# Fitting a helical minibinder to a Leucobacter histidine kinase

A single tryptophan stands out in this site, a largely helical surface of alanines and aliphatic side chains with a few polar residues among them. The target is a histidine kinase from Leucobacter, possibly just one domain of it, and the binder is a 64-residue miniprotein. Every structure and outcome here comes from computation, and no affinity has been measured.

Target sequence: MSTARSVSGELILAVADQDAAKIHTLLHEIATGHLNATTVILELAAACAGLAELARGEGWRDQMNLAILATQVDSQLDDTIRSEGME

Starting binder: SKKKKKKAKKKAIKAAKERKKFLKKIKKEIEENVEDEEEKTIKISILETIILPLTFSIFLLSND

Structure prediction before any mutation:
């Protein structure tokens, strides 16, 4: 009884727990056609937007646009391992 | 209290950075171990969908 919404939720929890085995299992289930990958991505995007609005409230869009712009300028420099190691 | 809020924010930034690093490791494992290009692309696309919100969280908390 796996749905795109429930698998997206399980994936979020597995990421929070840093459970590599579970993440690989869930990704395999999505990739083998048991679920529609686009639908899973859309469920994750919807959850992100909802949580961002709840956590920040008004203005979360401006903060997200700033984050997107920062990522586009140089996502390689925003890599926490490389940035902390070189600075 | 301001001190409690600042400590919680710093902890949240650290947790987001750790999870982002962890997911990048998973991405590398997929790139190295999955032969099928379509399967690889799907898995990486989903991981990137999660990495962006973590990057957003780090940016949001660092600027607030």
């Amino acid at each position: 009884m796996s749905t795109a919404r429930s698998v997206s939720g399980e994936l979020i929890l597995a990421v929070a727990d840093q459970d590599a085995a579970k993440i690989h299992t869930l990704l395999h289930e999505i990739a083998t056609g048991h679920l529609n990958a686009t639908t899973v991505i859309l469920e994750l995007a919807a959850a992100c937007a909802g949580l961002a609005e709840l956590a920040r409230g008004e203005g979360w869009r401006d903060q997200m646009n700033l984050a997107i712009l920062a990522t586009q300028v140089d996502s390689q420099l925003d890599d926490t391992i490389r940035s902390e190691g070189m600075e | 209290s301001k001190k409690k809020k600042k400590k919680a924010k710093k902890k949240a930034i650290k947790a987001a950075k750790e999870r982002k690093k962890f997911l990048k490791k998973i991405k590398k494992e997929i790139e190295e171990n999955v032969e099928d290009e379509e399967e690889k692309t799907i898995k990486i696309s989903i991981l990137e969908t999660i990495i962006l919100p973590l990057t957003f969280s780090i940016f949001l908390l660092s600027n607030d």

In the starting model, the binder's first helix lies against target V15 to H24 and forms salt bridges with target D78 and D79. Its second helix runs from target L27 and A31, past L44 and C48, to the region around the tryptophan, W60. Each variant is built on the best design so far, called the incumbent, and compared with it. Edits always refer to the binder.

## Helix 2 and the surrounding positions

Q: What happens when P53L replaces the proline in helix 2?

A: The variant comes out ahead in the prediction and becomes the incumbent. The proline touches target C48, while leucine keeps that contact and also reaches target L44. Leucine also restores the backbone NH that proline lacks, so both fuller hydrophobic packing and a more regular helix may contribute.

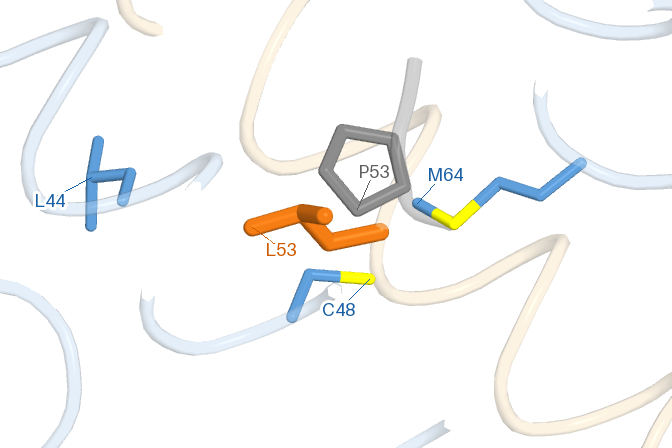
P53L near target L44, C48 and M64, with the old side chain gray, the new one orange and target residues blue, as in all the close-ups. Throughout, dashed lines are the polar contacts of just the one model drawn; the text follows the consensus of the predictions, so the two can differ.

Q: How does the combination of K17R, R19N and L60F fare?

A: It comes out level in the prediction and is not kept. Position 17, in helix 1, has no lasting contact with either side chain. Binder R19 rests against target V15, A16 and Q18 and hydrogen-bonds to the A16 backbone; asparagine retains V15 and bonds to Q18 instead. In helix 2, binder L60 only grazes target A52, R56 and W60, whereas phenylalanine settles against A52, W60, Q63 and M64, with a backbone hydrogen bond to R56. A gain at 60 could be offsetting a loss at 19, but this variant cannot separate them.

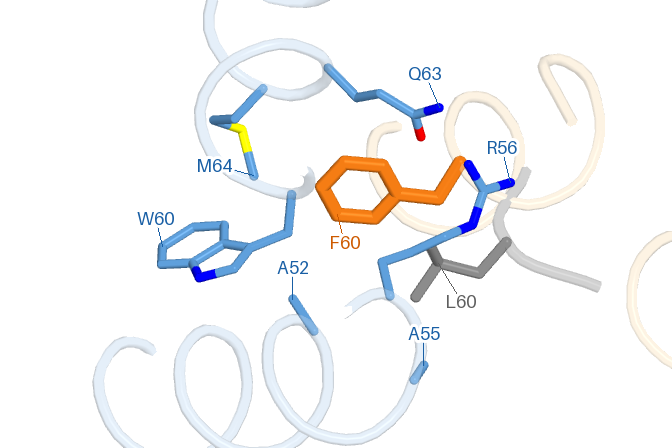
L60F among target A52, A55, R56, W60, Q63 and M64.

Q: What does V34E do in the loop between the binder's helices?

A: Predicted affinity is essentially unchanged, and the incumbent stays. Neither valine nor glutamate engages the target steadily, which probably explains why the charge is tolerated. The hydrogen bond from binder E29 to target H24 disappears at no evident cost.

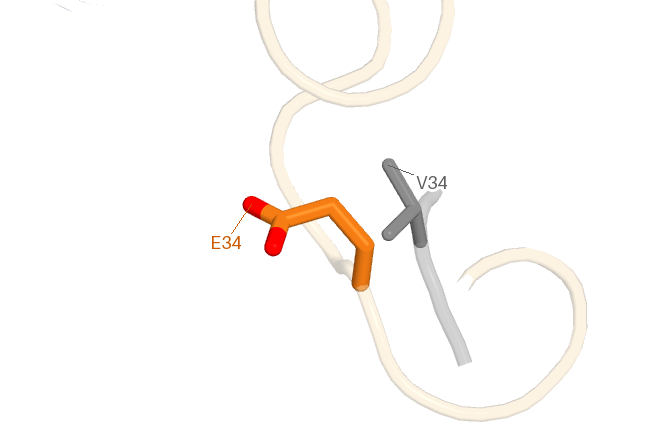
V34E, with no target residue near enough to be drawn.

Q: Suppose I42T, T55K and L60F are made together in helix 2. What follows?

A: This variant outperforms the incumbent in silico, and all three edits are carried forward. Threonine at 42 keeps the isoleucine's contact with target A31 but gives up I30. Binder T55 has no regular partner, while the longer lysine lies against target T71. At 60, a glancing leucine gives way to a ring that meets target A52, R56, Q63 and M64, and the backbone hydrogen-bonds to R56. The ring is a plausible contributor, though no edit here can be credited alone.

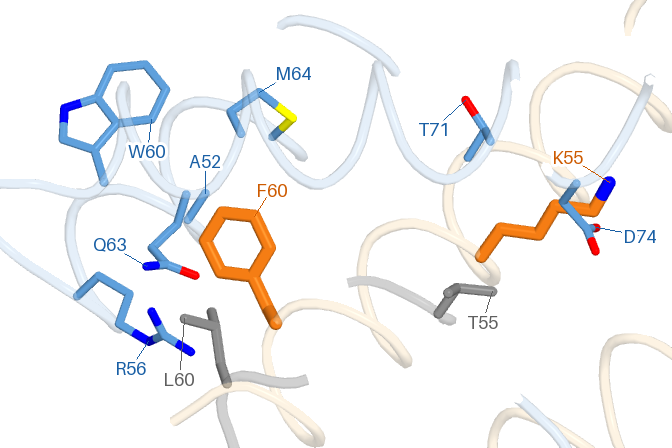
L60F and T55K with target A52, R56, W60, Q63, M64, T71 and D74.

## Helix 1 and the start of helix 2

Q: What is the effect of L23F with I26E, both in helix 1?

A: The pair is expected to reduce affinity sharply and is discarded. Phenylalanine at 23 keeps the leucine's contact with target V15 and adds target I23. Glutamate at 26 abandons the isoleucine's contact with target A20 and hydrogen-bonds to H24. Meanwhile, binder E29 and I30 lose target H24 and binder I50 loses L44, although binder T42 gains target I30. The bulkier ring or the new charge beside a nonpolar patch may be disturbing how the helices sit.

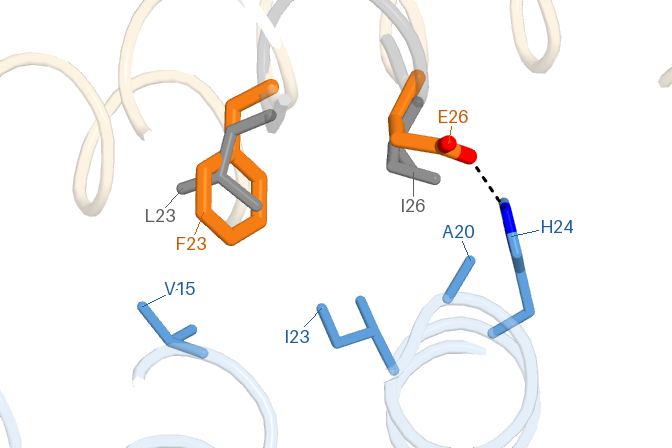
L23F and I26E facing target V15, A20, I23 and H24.

Q: How does E39V, early in helix 2, compare?

A: The prediction is about even, so glutamate stays. Valine preserves the contact with target A31 but cannot make the hydrogen bond to target H28. That bond seems to be worth little, perhaps because water competes for polar groups at the edge of an interface.

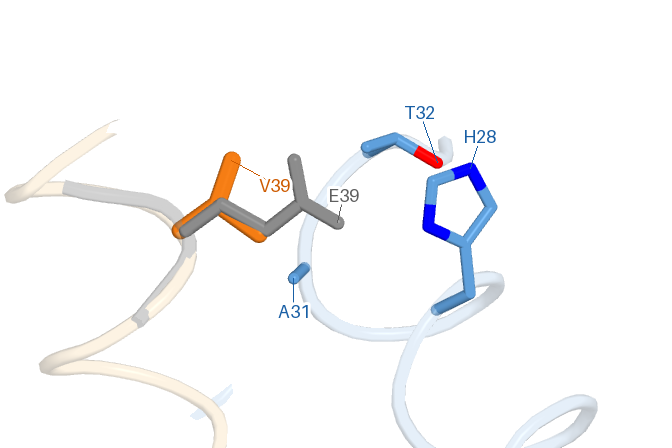
E39V beside target H28, A31 and T32.

Q: What comes of exchanging one hydrophobic residue for another with F22I in helix 1?

A: The variant falls far behind in the prediction and is dropped. Binder F22 lies against target Q18, A20 and I23, whereas with isoleucine the binder cannot be placed reliably, so no new contacts can be described. The likely lesson is that a broad, flat ring covers this surface in a way that a shorter, branched side chain cannot.

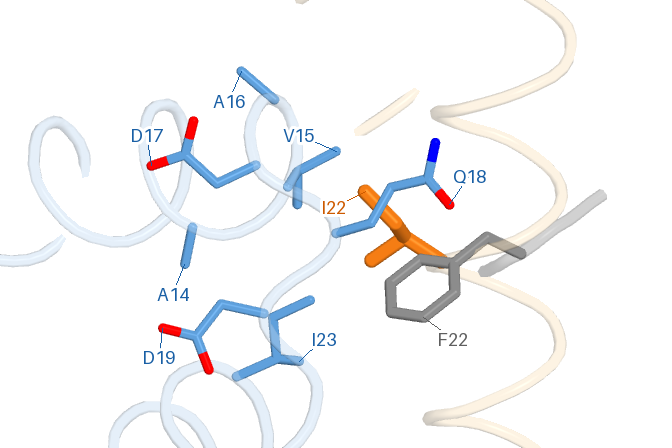
F22I, superimposed on the incumbent's pose, near target A14 through D19 and I23.

## Along helix 2

Q: Where do I46V, L52Y and F60S together leave the design?

A: They leave it behind in the prediction, and none is kept. Valine at 46 still meets target L27 and I30 but loses the isoleucine's contact with I41. Binder L52 rests on target T71, which tyrosine merely brushes. Serine at 60 replaces the ring's broad coverage with contact and a backbone hydrogen bond to target Q63 alone. Binder T42 and T49 pick up target I30 and I41, respectively, while binder E39 loses H28 and K55 loses T71. Thinner packing is a reasonable explanation, though the blame cannot be divided.

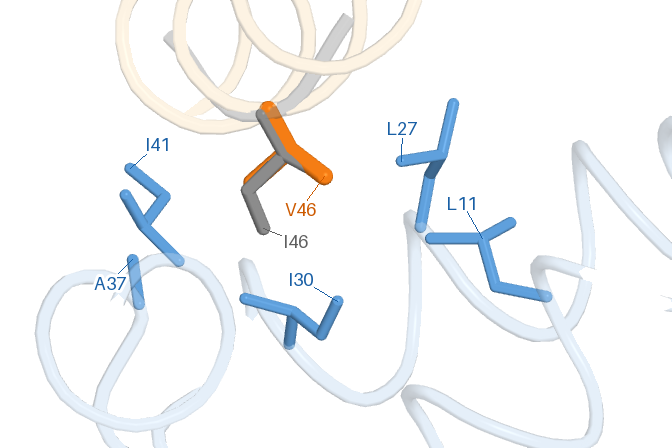
I46V with target L11, L27, I30, A37 and I41.

Q: What does the prediction make of I50L with S62K?

A: The pair is expected to enhance affinity, and both edits enter the incumbent. Leucine at 50 keeps target V15 and L44 but lets go of L11, while position 62 has no consistent contact as serine or lysine. Nearby, binder I46 gains target A37 and V40, and binder T42 gains target I30. The polar links from binder E29 to H24 and E39 to H28 vanish, as does binder K43's contact with H28. Leucine's different branching may let the helix seat more snugly, but a contribution from lysine cannot be excluded.

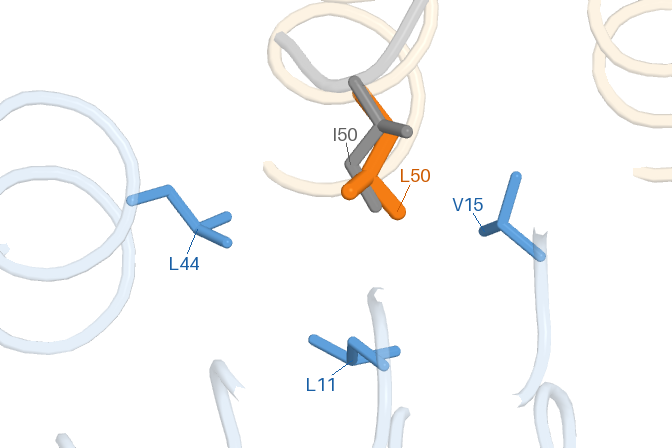
I50L next to target L11, V15 and L44.

Q: What changes when K43Y puts a ring on helix 2?

A: The variant performs about as well as the incumbent in silico and is not adopted. Lysine already lies against target L27 and A31, presumably through its hydrocarbon stem. Tyrosine keeps both and adds H28, while binder I30 loses target H24. Either long side chain appears adequate here.

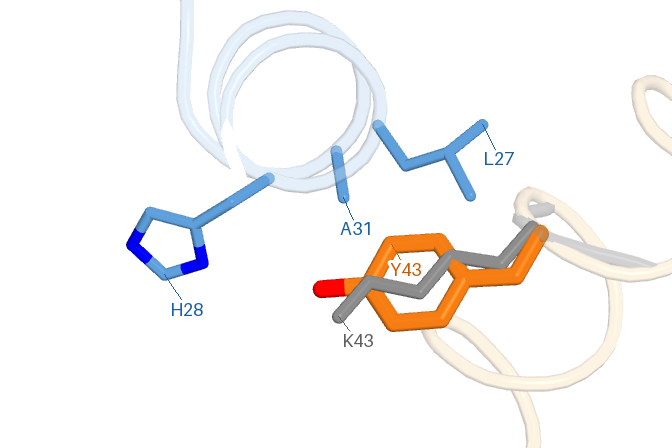
K43Y against target L27, H28 and A31.

Q: How does S45L, on the same helix, turn out?

A: No real change in affinity is predicted, and serine stays. Leucine makes firm contact with target I41, which serine only skims, and binder I26 gains target I23. These added contacts bring no advantage, for reasons the contacts alone do not reveal.

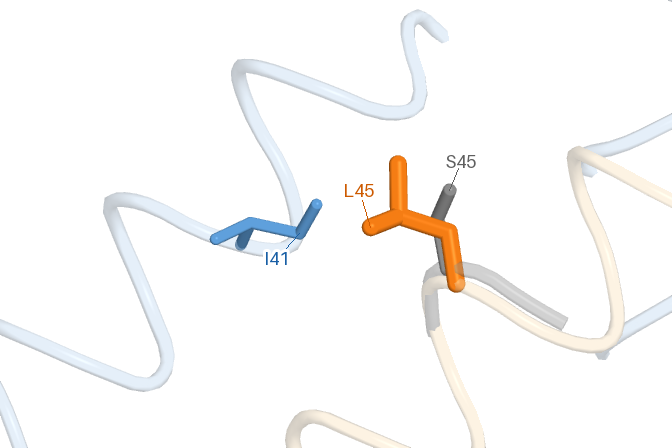
S45L beside target I41.

Q: And what of S45A, combined with K27I in helix 1?

A: This variant comes out level in the prediction, leaving the incumbent in place. Alanine skims target I41 much as serine does, and position 27 has no steady partner before or after. Binder I26 gains target I23 and binder L50 gains L11, while binder T42 loses target I30. With serine, leucine and alanine all faring alike, position 45 looks permissive.

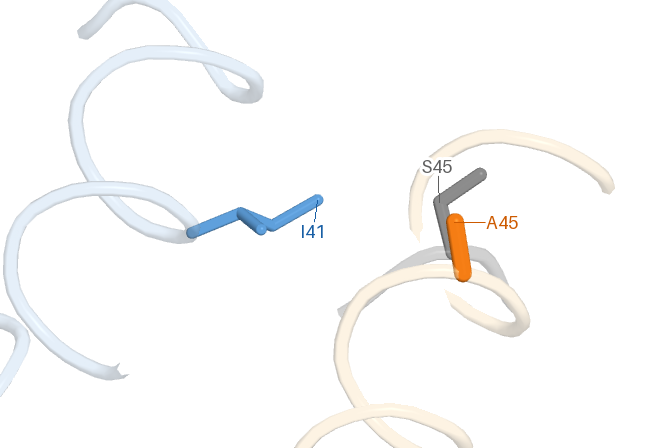
S45A beside target I41.

## The target's W60 region and aliphatic face

Q: What results from R19L in helix 1 with F60D in helix 2?

A: The variant underperforms badly in silico and is rejected. In the incumbent, binder R19 touches target V15 and A16 and bonds to the A16 backbone, while binder F60 spans target A52, R56, Q63, M64 and A67. The variant yields no trustworthy bound arrangement. Leucine cannot form the arginine's side-chain hydrogen bond, and aspartate brings a charge to a largely nonpolar pocket, so either edit could be responsible.

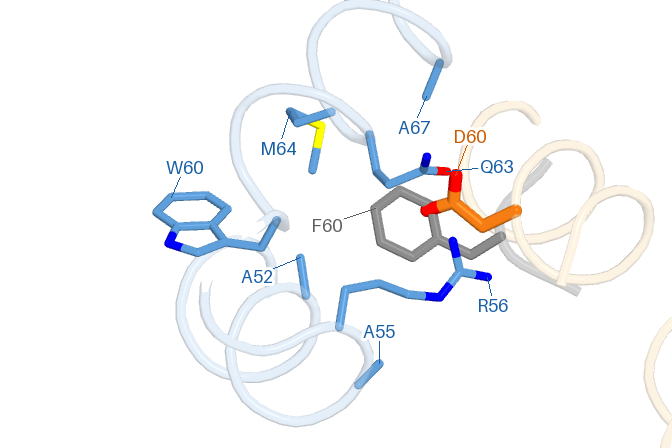
F60D, superimposed on the incumbent's pose, with target A52, A55, R56, W60, Q63, M64 and A67.

Q: What does F60V do by itself?

A: It is expected to reduce affinity, so phenylalanine stays. Of the ring's partners, valine retains only target Q63. Binder T49 also loses target L44, and binder K55 and F56 lose T71, despite new hydrogen bonds from binder E29 to H24 and from the backbone at binder N63 to Q63. This single edit isolates position 60 and suggests that the pocket needs size as well as hydrophobicity.

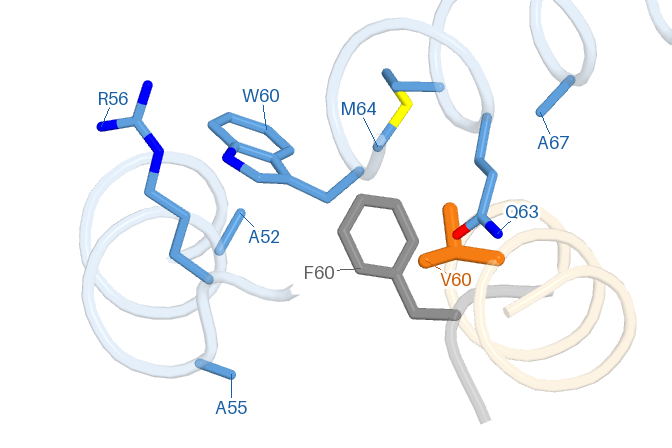
F60V among target A52, A55, R56, W60, Q63, M64 and A67.

Q: How does T49V, which swaps a hydroxyl for a methyl in helix 2, fare?

A: The prediction is roughly a tie, and threonine remains. Valine keeps target L44 and adds I41, while binder I46 loses target I30 and A37. The two side chains have nearly the same shape, which may matter more here than their polarity.

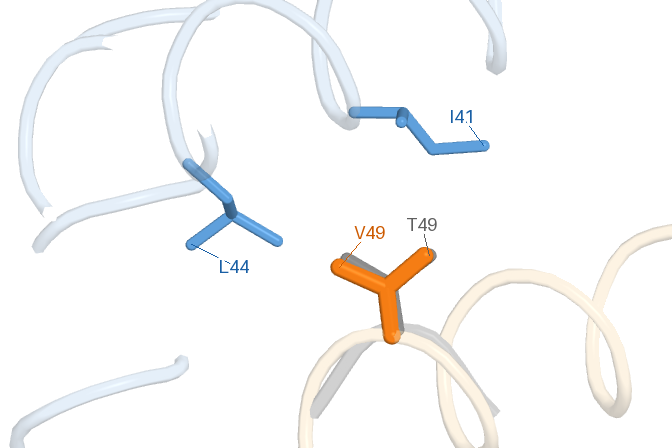
T49V near target I41 and L44.

Q: What follows from I46K, about one helical turn away?

A: A steep drop in affinity is predicted, and the edit is discarded. Binder I46 nestles among target L27, I30, A37, V40 and I41; with lysine, the model finds no dependable way to position the binder. This cluster offers no partner for a positive charge, so burying one would probably be costly.

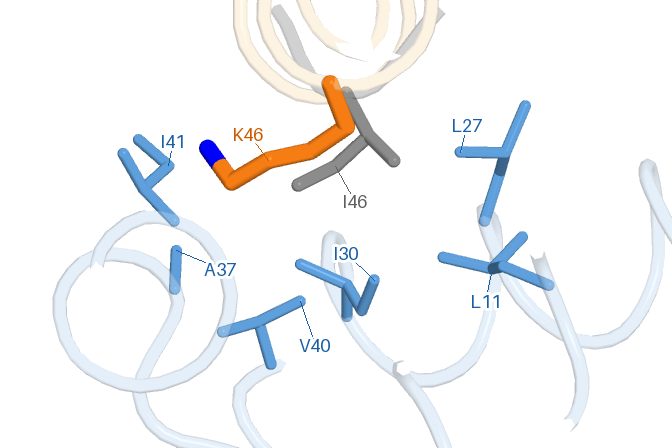
I46K with target L11, L27, I30, A37, V40 and I41.

Q: What is the outcome of F56N, farther along helix 2?

A: The variant comes out far behind in the prediction and is not kept. Binder F56 covers target M64, A67, I68 and T71, whereas asparagine offers only a hydrogen bond to T71. Binder E29 also regains its bond to target H24. These polar links apparently cannot replace the nonpolar surface that the ring buries.

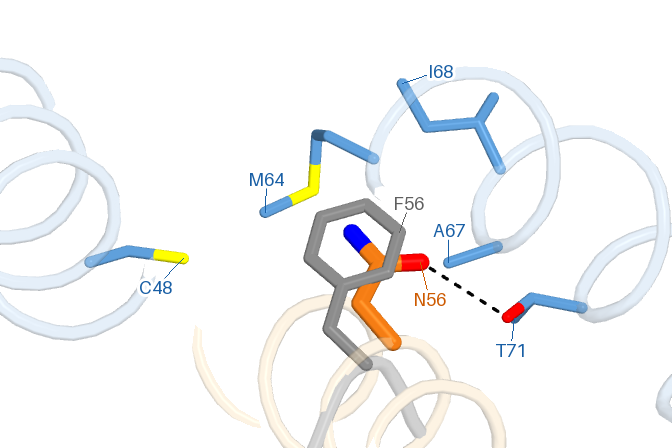
F56N facing target C48, M64, A67, I68 and T71.

Q: How do the neighbouring edits F59Y and F60K perform together?

A: They underperform by a wide margin in silico, and the incumbent stands. Binder F59 lies on target L66, A67 and A70, but tyrosine only brushes Q63. Lysine at 60 keeps just target R56, a residue of like charge. Binder F56 loses target A67 and I68 and binder I46 loses A37, with some contacts gained around target I23, H24 and H28. The aromatic cluster seems to loosen as a whole, and the hydroxyl's effect cannot be separated from the lysine's.

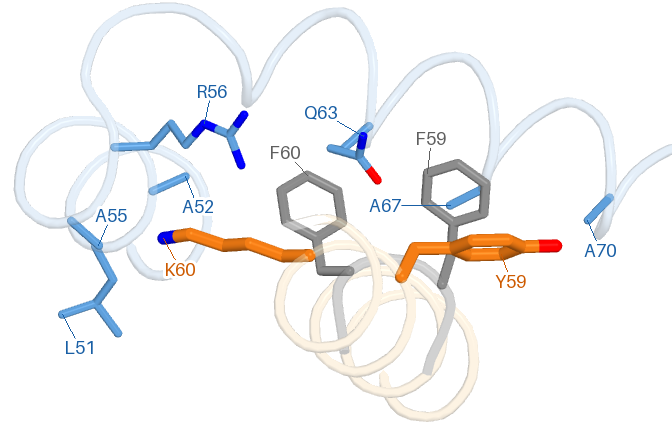
F60K and F59Y with target L51, A52, A55, R56, Q63, A67 and A70.

## The assembled interface

The best design overall carries I42T, I50L, P53L, T55K, L60F and S62K. It comes out far ahead of the starting binder in the prediction, and its interface is modelled with confidence.

Final binder: SKKKKKKAKKKAIKAAKERKKFLKKIKKEIEENVEDEEEKTTKISILETLILLLKFSIFFLKND

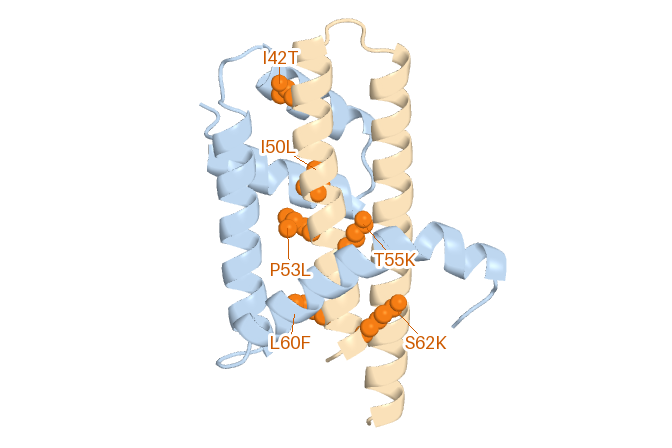
The whole final complex, with the target pale blue, the binder pale orange and side chains that differ from the start shown as orange spheres.

The predictions favor a continuous nonpolar face on binder helix 2. It uses isoleucine at 46 in the cluster around target L27 and I41, leucine at 50 against target V15 and L44, and leucine in place of proline at 53 against target L44 and C48. Phenylalanines at 56, 59 and 60 cover the target from A52 to T71, with single edits supporting the rings at 56 and 60.

On helix 1, the predictions favor phenylalanine at 22 over target Q18, A20 and I23. Binder R19, L23 and I26 are sensible to retain, although they are tested only in combinations. Binder positions 34, 39, 43, 45 and 49 tolerate the alternatives tried, and hydrogen bonds to target H24 and H28 appear dispensable. The models argue against putting charge into the hydrophobic clusters, shrinking the aromatic anchors, and trading broad nonpolar contact for an isolated hydrogen bond.